# A nanobody against a Cryobacterium N-acetyltransferase

How does a protein grip a surface crowded with carboxylates? They repel other acids and give up their water reluctantly. That was the problem on this N-acetyltransferase from Cryobacterium, where the site spanned an acidic helix and a neighboring strand.

The target sequence: MAHEFAHEPDDRRYTLRVDGQLACIVDYAINGNIIALTRTYTQPPQRGHGYAAELVEFAVTDIEATTDYRIVSSCWYVSAWFERHPERTGLLAR

The starting nanobody: EVQLVESGGGLVQPGGSLRLSCAASGRTFDLLFMAWFRQAPGQEREFVAGIYVEKGPTLYADSVRGRFTNSRDNSKNTLYLQMNSLRAEDTAVYYCAAKEYTDGSYSLGESGMDYWGQGTLVTVSS

Modelled complex:
């Protein structure tokens, strides 16, 4: 199973494709030095495999590595993800 | 152009440790990401571990998390993979790969890598 993580800035999203099929997206919006993660969506046939957690980890790590943006969680799934990963909460708004 | 040369492969017992090296040369200033992939016989090449070159955060495949450590020596442009608690399932040819910076869409999977080394064989056998 080939998991391909991608950043698609023209569409303001991060994606996970599994065996070439779009499985999961994380949408974002940028305002100043803030990047808000606004929506997490997993395609119905692809649910139950942990894909959303994998993609949020990729997105958060990519934002950390390539920007100075402060992350704002505007999605219940992303908020829950940060609760499970408290070592990453330095990336959130204070 | 960037050239990548892996070393450090060999035969090791289960539970043992091995450290792989990838020496990068050429125009390494423009790299976004360096990574290790591996390919077992009869299988597709899979992501193992990667590191963002400038700021240094790392990503790991779930199958190696906690056992493998990715690190980079900036002064020598060398990527390392410390492999601990090795298992028979870790037997593969290990490849170093790198991705150039881009301001557009990019993938950090196999198809998104711009440069590849020739590979180094790791065999885990009792």
């Amino acid at each position: 199973m080939a998991h391909e993580f991608a950043h698609e800035p023209d569409d303001r999203r991060y994606t996970l494709r599994v065996d070439g099929q779009l499985a999961c997206i994380v949408d974002y919006a940028i305002n100043g030095n803030i990047i808000a993660l606004t929506r997490t969506y997993t395609q119905p046939p692809q649910r139950g495999h942990g894909y959303a957690a994998e993609l949020v980890e990729f997105a958060v790590t990519d934002i950390e590595a390539t920007t100075d943006y402060r992350i704002v969680s505007s999605c219940w799934y992303v908020s829950a993800w940060f609760e499970r990963h408290p070592e990453r909460t330095g990336l959130l708004a204070r | 152009e960037v050239q990548l040369v892996e070393s450090g492969g060999g035969l090791v017992q289960p539970g043992g440790s091995l450290r792989l090296s990838c020496a990068a040369s050429g125009r390494t200033f423009d790299l976004l990401f360096m990574a290790w992939f591996r390919q077992a016989p009869g299988q597709e090449r899979e992501f193992v571990a990667g590191i963002y070159v400038e700021k240094g955060p790392t990503l790991y495949a779930d199958s190696v998390r906690g056992r493998f450590t990715n690190s980079r020596d900036n002064s020598k442009n060398t990527l390392y993979l410390q492999m601990n608690s090795l298992r028979a399932e870790d037997t593969a040819v290990y490849y170093c790969a790198a991705k150039e910076y881009t301001d557009g869409s990019y993938s950090l999977g196999e198809s998104g890598m711009d440069y590849w080394g020739q590979g180094t064989l790791v065999t885990v056998s009792s």

Every effect on binding described here came from structure prediction, with nothing measured at the bench. Residues are numbered sequentially along each chain, without an antibody scheme. A script chose the substitutions, building each candidate on the best design so far, the incumbent.

At the outset, the binder's CDR2 lay against the helix and CDR3 followed the strand. Its framework R65 formed a salt bridge with target E57.

## CDR3 along the strand

We began with Y101R and L108P. Binder Y101 had no lasting target contact, while L108 made a backbone hydrogen bond with target F5 and rested against target F58. The pair was computed to be strongly unfavorable, and no reliable binding mode emerged. Proline lacks an amide hydrogen and probably disrupted the backbone pairing, although the arginine may have contributed.

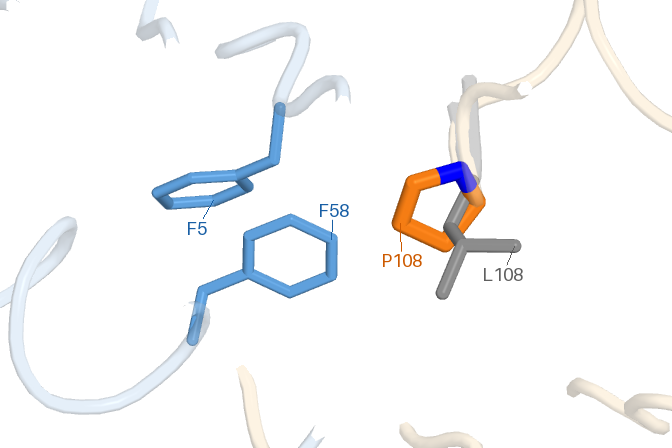
Binder L108P is shown with the old side chain gray, the new one orange, and target F5 and F58 blue. Each close-up shows one of several predicted models, with close polar atoms joined by dashes; the description keeps to bonds found in a majority of the models.

Next came L108Q, at that same leucine, and G109E, at a glycine that grazed target E4 and F5. The computed effect was very unfavorable. The binder could not be placed with confidence. Glutamine may have suited the aromatic surface poorly, and glutamate would have added charge near target E4.

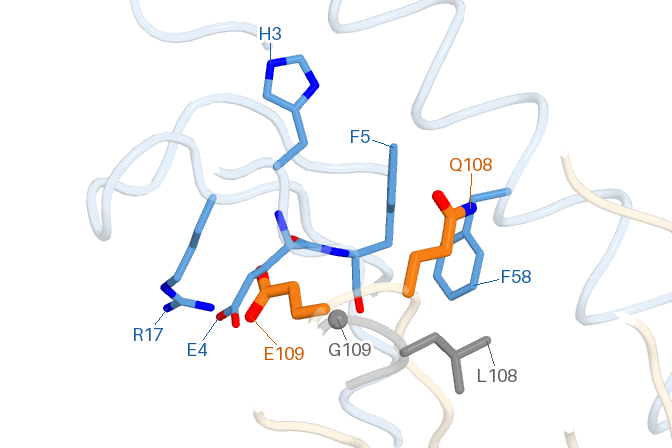
L108Q and G109E are overlaid on the incumbent's pose near target E4, F5 and F58.

Y101F and S111D changed the noncontacting tyrosine and a serine that hydrogen-bonded to target E4. This candidate was computed to be unfavorable. Binder F101 made no steady contact either, while D111 sat close to the glutamate. Exchanging a hydrogen bond for repulsion was the likely cost.

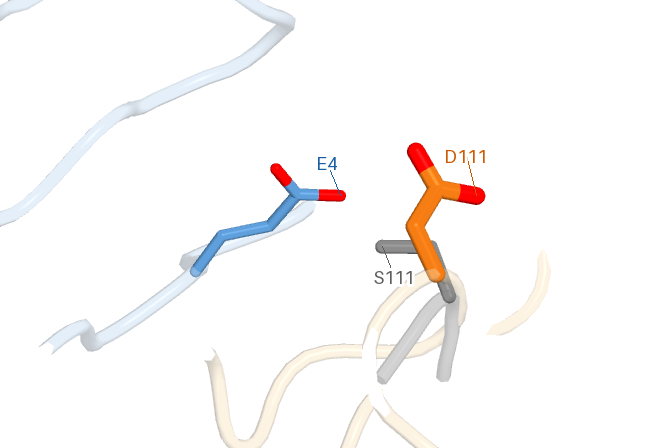
S111D appears beside target E4.

## CDR2 and CDR3 across the helix and strand

K55Y was paired with G109D. Binder K55 touched target A65, hydrogen-bonded to the backbone of T67 and formed a salt bridge with D68; the glycine skimmed the strand. The prediction was heavily unfavorable, with no dependable pose. Removing a positive charge and adding a negative one plausibly worked against this acidic site.

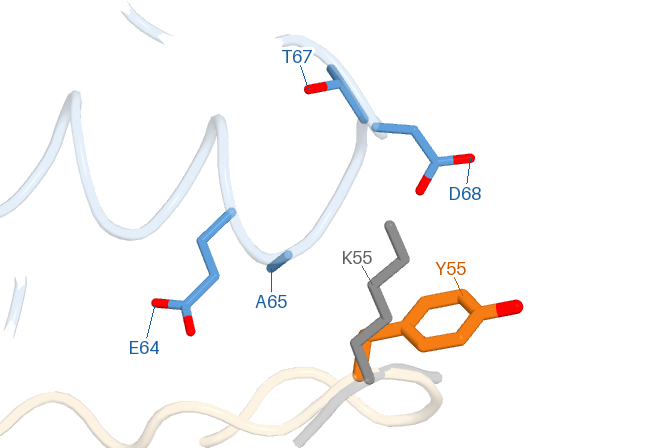
K55Y is superimposed on the incumbent's pose beside target E64, A65, T67 and D68.

Y101V and L108V put valines in place of the noncontacting tyrosine and the leucine that met target F5 and F58. Together they were computed to be favorable, and this candidate became the incumbent. Binder V108 kept both of the leucine's interactions, V101 had no steady partner, and the S111 backbone gained a hydrogen bond to target E4. Valine's preference for extended backbones may have helped, but neither substitution was tested alone.

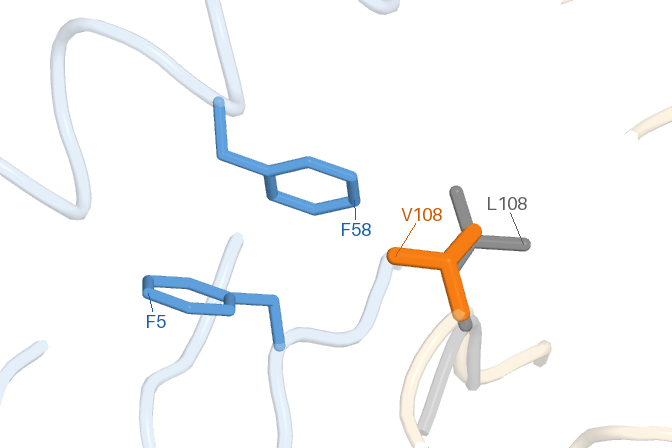
L108V is drawn with target F5 and F58.

On that background came P57D and Y106M. Binder P57 lay against target E64 and A65. Binder Y106 contacted target H7 and D62, pairing backbones with the first and hydrogen-bonding to the second. The combination was computed to be sharply unfavorable. No trustworthy complex formed, perhaps because aspartate faced a glutamate and methionine could not replace the tyrosine's hydroxyl.

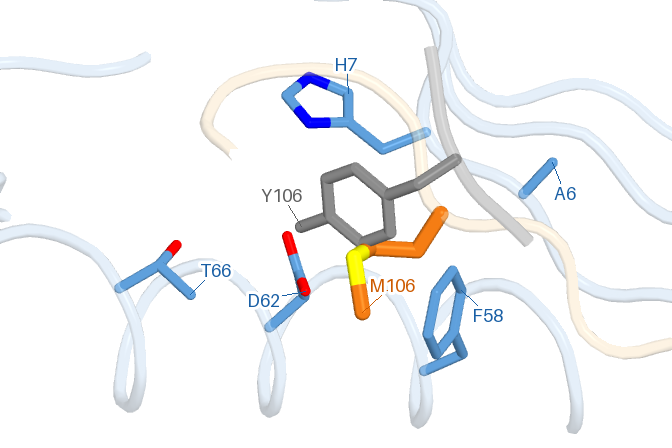
Y106M is laid onto the incumbent's pose near target H7, F58 and D62.

P57N and K99L altered the proline beside target E64 and A65, and a CDR3 lysine with no persistent target contact. The computed result was favorable, so both joined the valines in a new incumbent. Binder N57 retained the packing and added a hydrogen bond to target E64, while L99 had no steady contact. Elsewhere, binder K55 gained a hydrogen bond to the target E64 backbone, binder Y106 gained one to target H7, and binder S107 settled against target A6. A neutral donor seemed well matched to the carboxylate, though L99 could have helped indirectly.

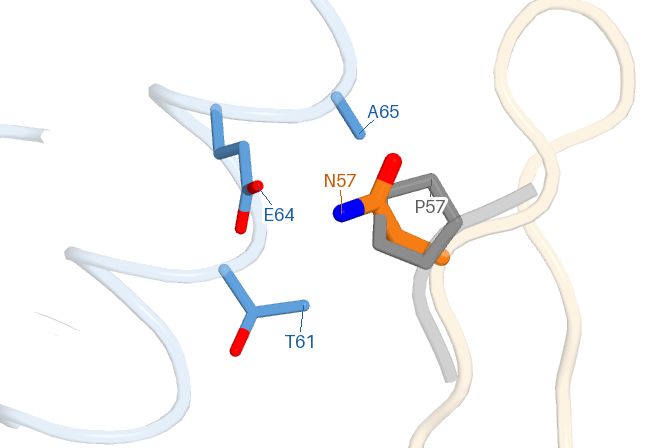
P57N is shown among target T61, E64 and A65.

## Polar contacts on the strand and helix

The next candidate carried L32H and S107W. Binder L32, in CDR1, only brushed target T66. Binder S107 hydrogen-bonded to target E4 and the F5 backbone, and touched A6. This pair was computed to be markedly unfavorable. H32 remained peripheral, and W107 kept only the contact with target A6. Binder Y106 lost a hydrogen bond to target H7, and the binder's E110 and S111 backbones lost theirs to target E4. The bulky indole probably unsettled the surrounding network.

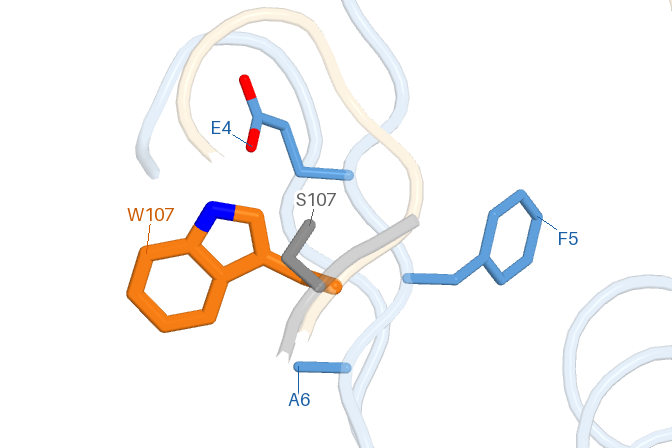
S107W appears alongside target E4, F5 and A6.

K55I and S107D replaced the lysine paired with target D68 and the serine bonded to target E4 and F5. The calculation came out strongly unfavorable, leaving the binder's position uncertain. Isoleucine cannot form a salt bridge, and aspartate would likely have repelled target E4.

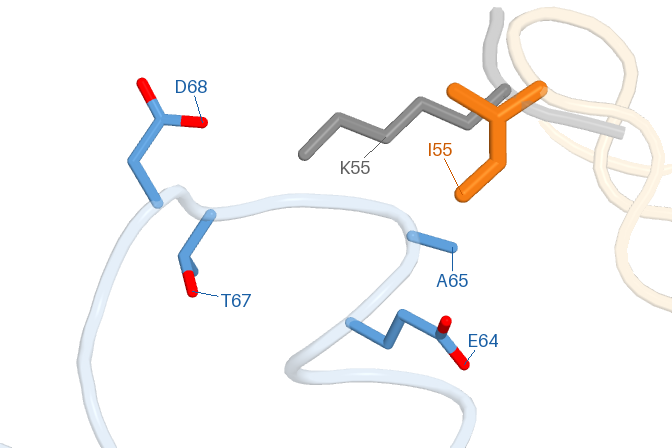
K55I is pictured with target E64, A65, T67 and D68.

Then came N57M and Y106Q, at the asparagine bonded to target E64 and the tyrosine spanning target H7 and D62. They were computed to be highly unfavorable. The pose shifted: M57 kept its packing without the hydrogen bond, and Q106 kept only its backbone pairing. Binder S107 also lost contact with target A6, and binder E110 its bond to target E4. Glutamine apparently could not bridge strand and helix as the ring had, though methionine may have shared the blame.

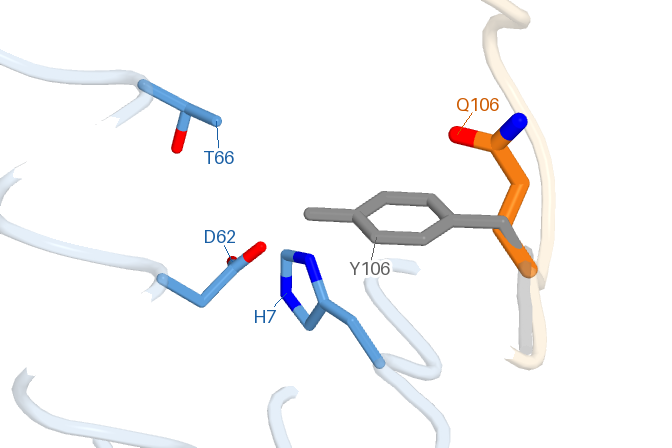
Y106Q is shown with target H7, D62 and T66.

G104Y and E110R changed a glycine that lightly touched target H7 and P9, and a glutamate whose backbone hydrogen-bonded to target E4. The modelled outcome was very unfavorable, with no convincing placement. Charge alone would have suggested a gain, and the contacts did not explain the loss. Perhaps the loop needed glycine's flexibility.

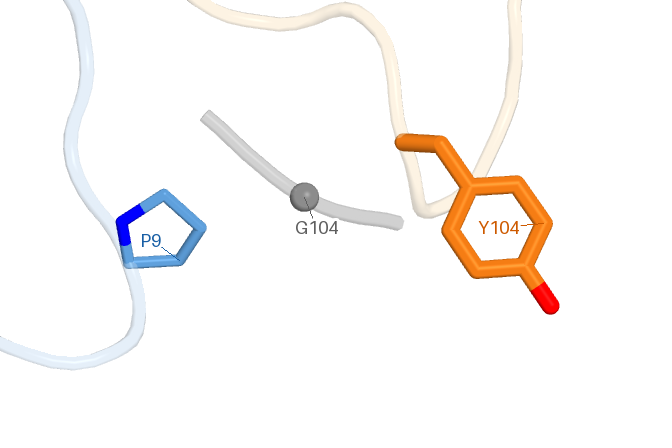
G104Y is overlaid on the incumbent's pose next to target P9.

## The helix face and the neighboring CDR3 residues

Y52N came with G109S. Binder Y52 hydrogen-bonded to target D62 and lay across it, A65 and T66; the glycine sat at the fringe of target E4 and F5. The candidate was computed to be strongly unfavorable. Its binding mode was unresolved. Asparagine probably lacked the ring's reach, and even serine may have strained a conformation suited to glycine.

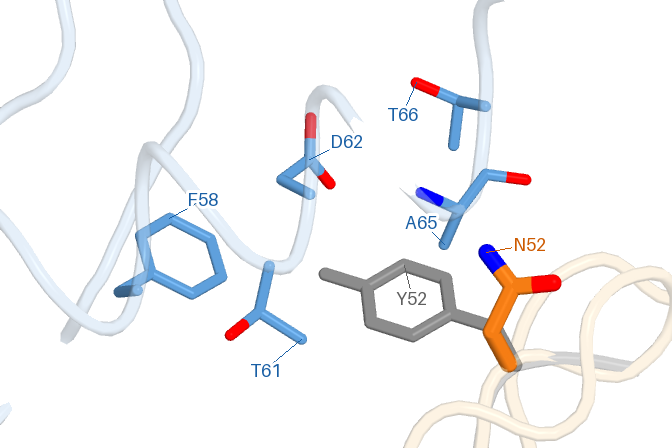
Y52N is placed on the incumbent's pose beside target D62, A65 and T66.

L59S and G109M replaced a leucine resting on target F58 and T61, and that same glycine. Here the computed effect was severely unfavorable, and no pose was credible. Serine would have surrendered nonpolar contact, while methionine might have crowded the strand.

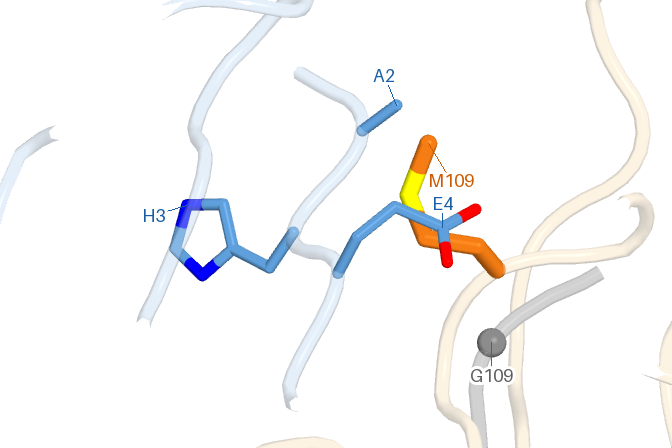
G109M is superimposed on the incumbent's pose near target A2, H3 and E4.

Another candidate combined Y52N, at the tyrosine on the target helix, with S111H, at a serine whose side chain and backbone both bonded to target E4. It was computed to be very unfavorable. The complex could not be modelled reliably, possibly because the holds on helix and strand weakened together.

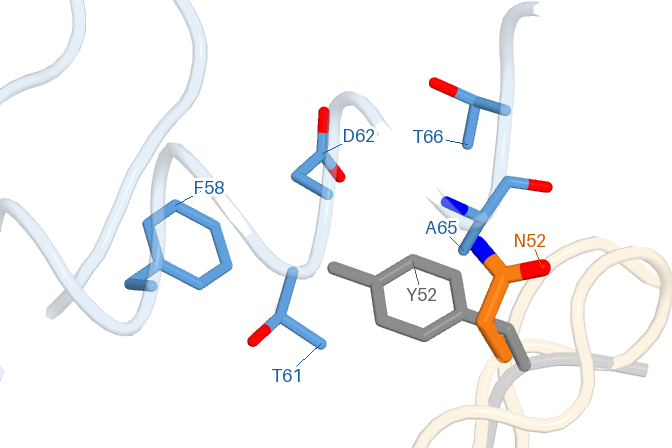
Y52N is laid onto the incumbent's pose among target F58, T61, D62, A65 and T66.

Y52F and Y106I changed both binder tyrosines that hydrogen-bonded to target D62. The prediction was sharply unfavorable. F52 still covered the helix, including target T61, but made no hydrogen bond, and I106 retained only backbone pairing with target H7. Binder S107 lost its contact with target A6, and binder E110 its bond to target E4. Leaving the aspartate covered but without these donors was probably costly.

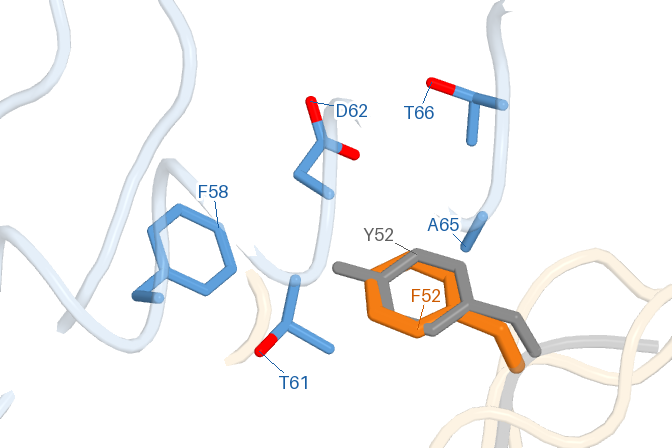
Y52F is drawn against target T61, D62, A65 and T66.

Y52T and Y106K put a small alcohol and a cation in place of those two partners of target D62. This was computed to be heavily unfavorable, without a secure pose. A complementary charge apparently could not make up for losing both rings.

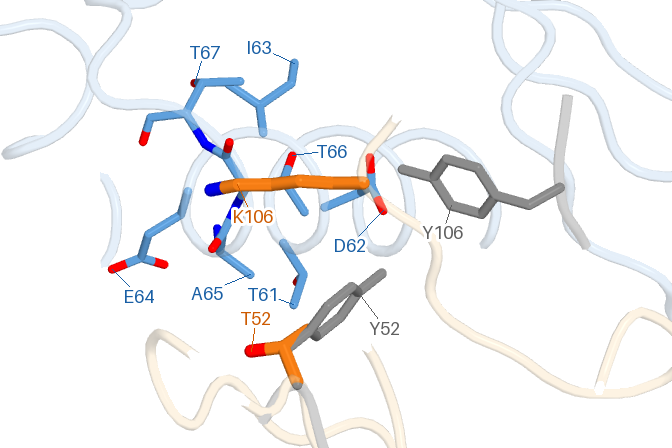
Y106K and Y52T are overlaid on the incumbent's pose beside target residues T61 through T67.

## What this surface wants

The best design carried P57N, K99L, Y101V and L108V, and was computed to be far more favorable than the start.

Its sequence: EVQLVESGGGLVQPGGSLRLSCAASGRTFDLLFMAWFRQAPGQEREFVAGIYVEKGNTLYADSVRGRFTNSRDNSKNTLYLQMNSLRAEDTAVYYCAALEVTDGSYSVGESGMDYWGQGTLVTVSS

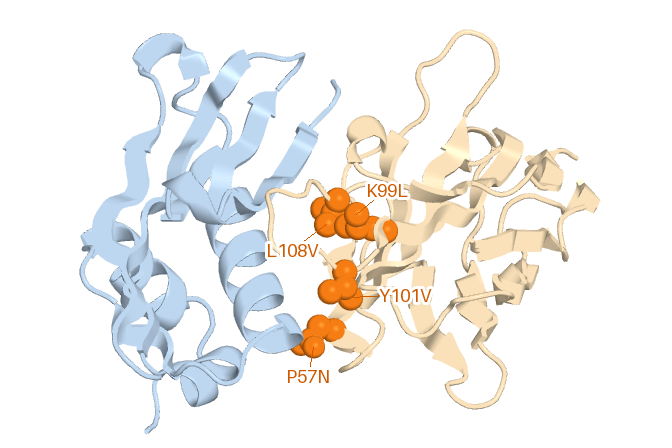
The final complex shows the target in pale blue and the binder in pale orange, with side chains that differ from the start as orange spheres.

At the center, the predictions favored tyrosines at binder positions 52 and 106, offering rings for packing and hydroxyls for target D62. Along the helix and the loop beyond it, they favored lysine at binder 55 for target D68, a neutral donor such as asparagine at 57 for target E64, and leucine at 59 against target F58.

Along the strand, they favored small serines at binder 107 and 111 for target E4, and a compact nonpolar residue at 108 that preserved backbone pairing with target F5. No candidate that replaced binder G104 or G109 was kept.

Because substitutions came in pairs, these preferences remain inferences. Taken together, the predictions argued against adding acids beside the target's carboxylates, putting bulk or proline into the strand-binding stretch of CDR3, or removing the hydrogen-bond donors that met this acidic surface.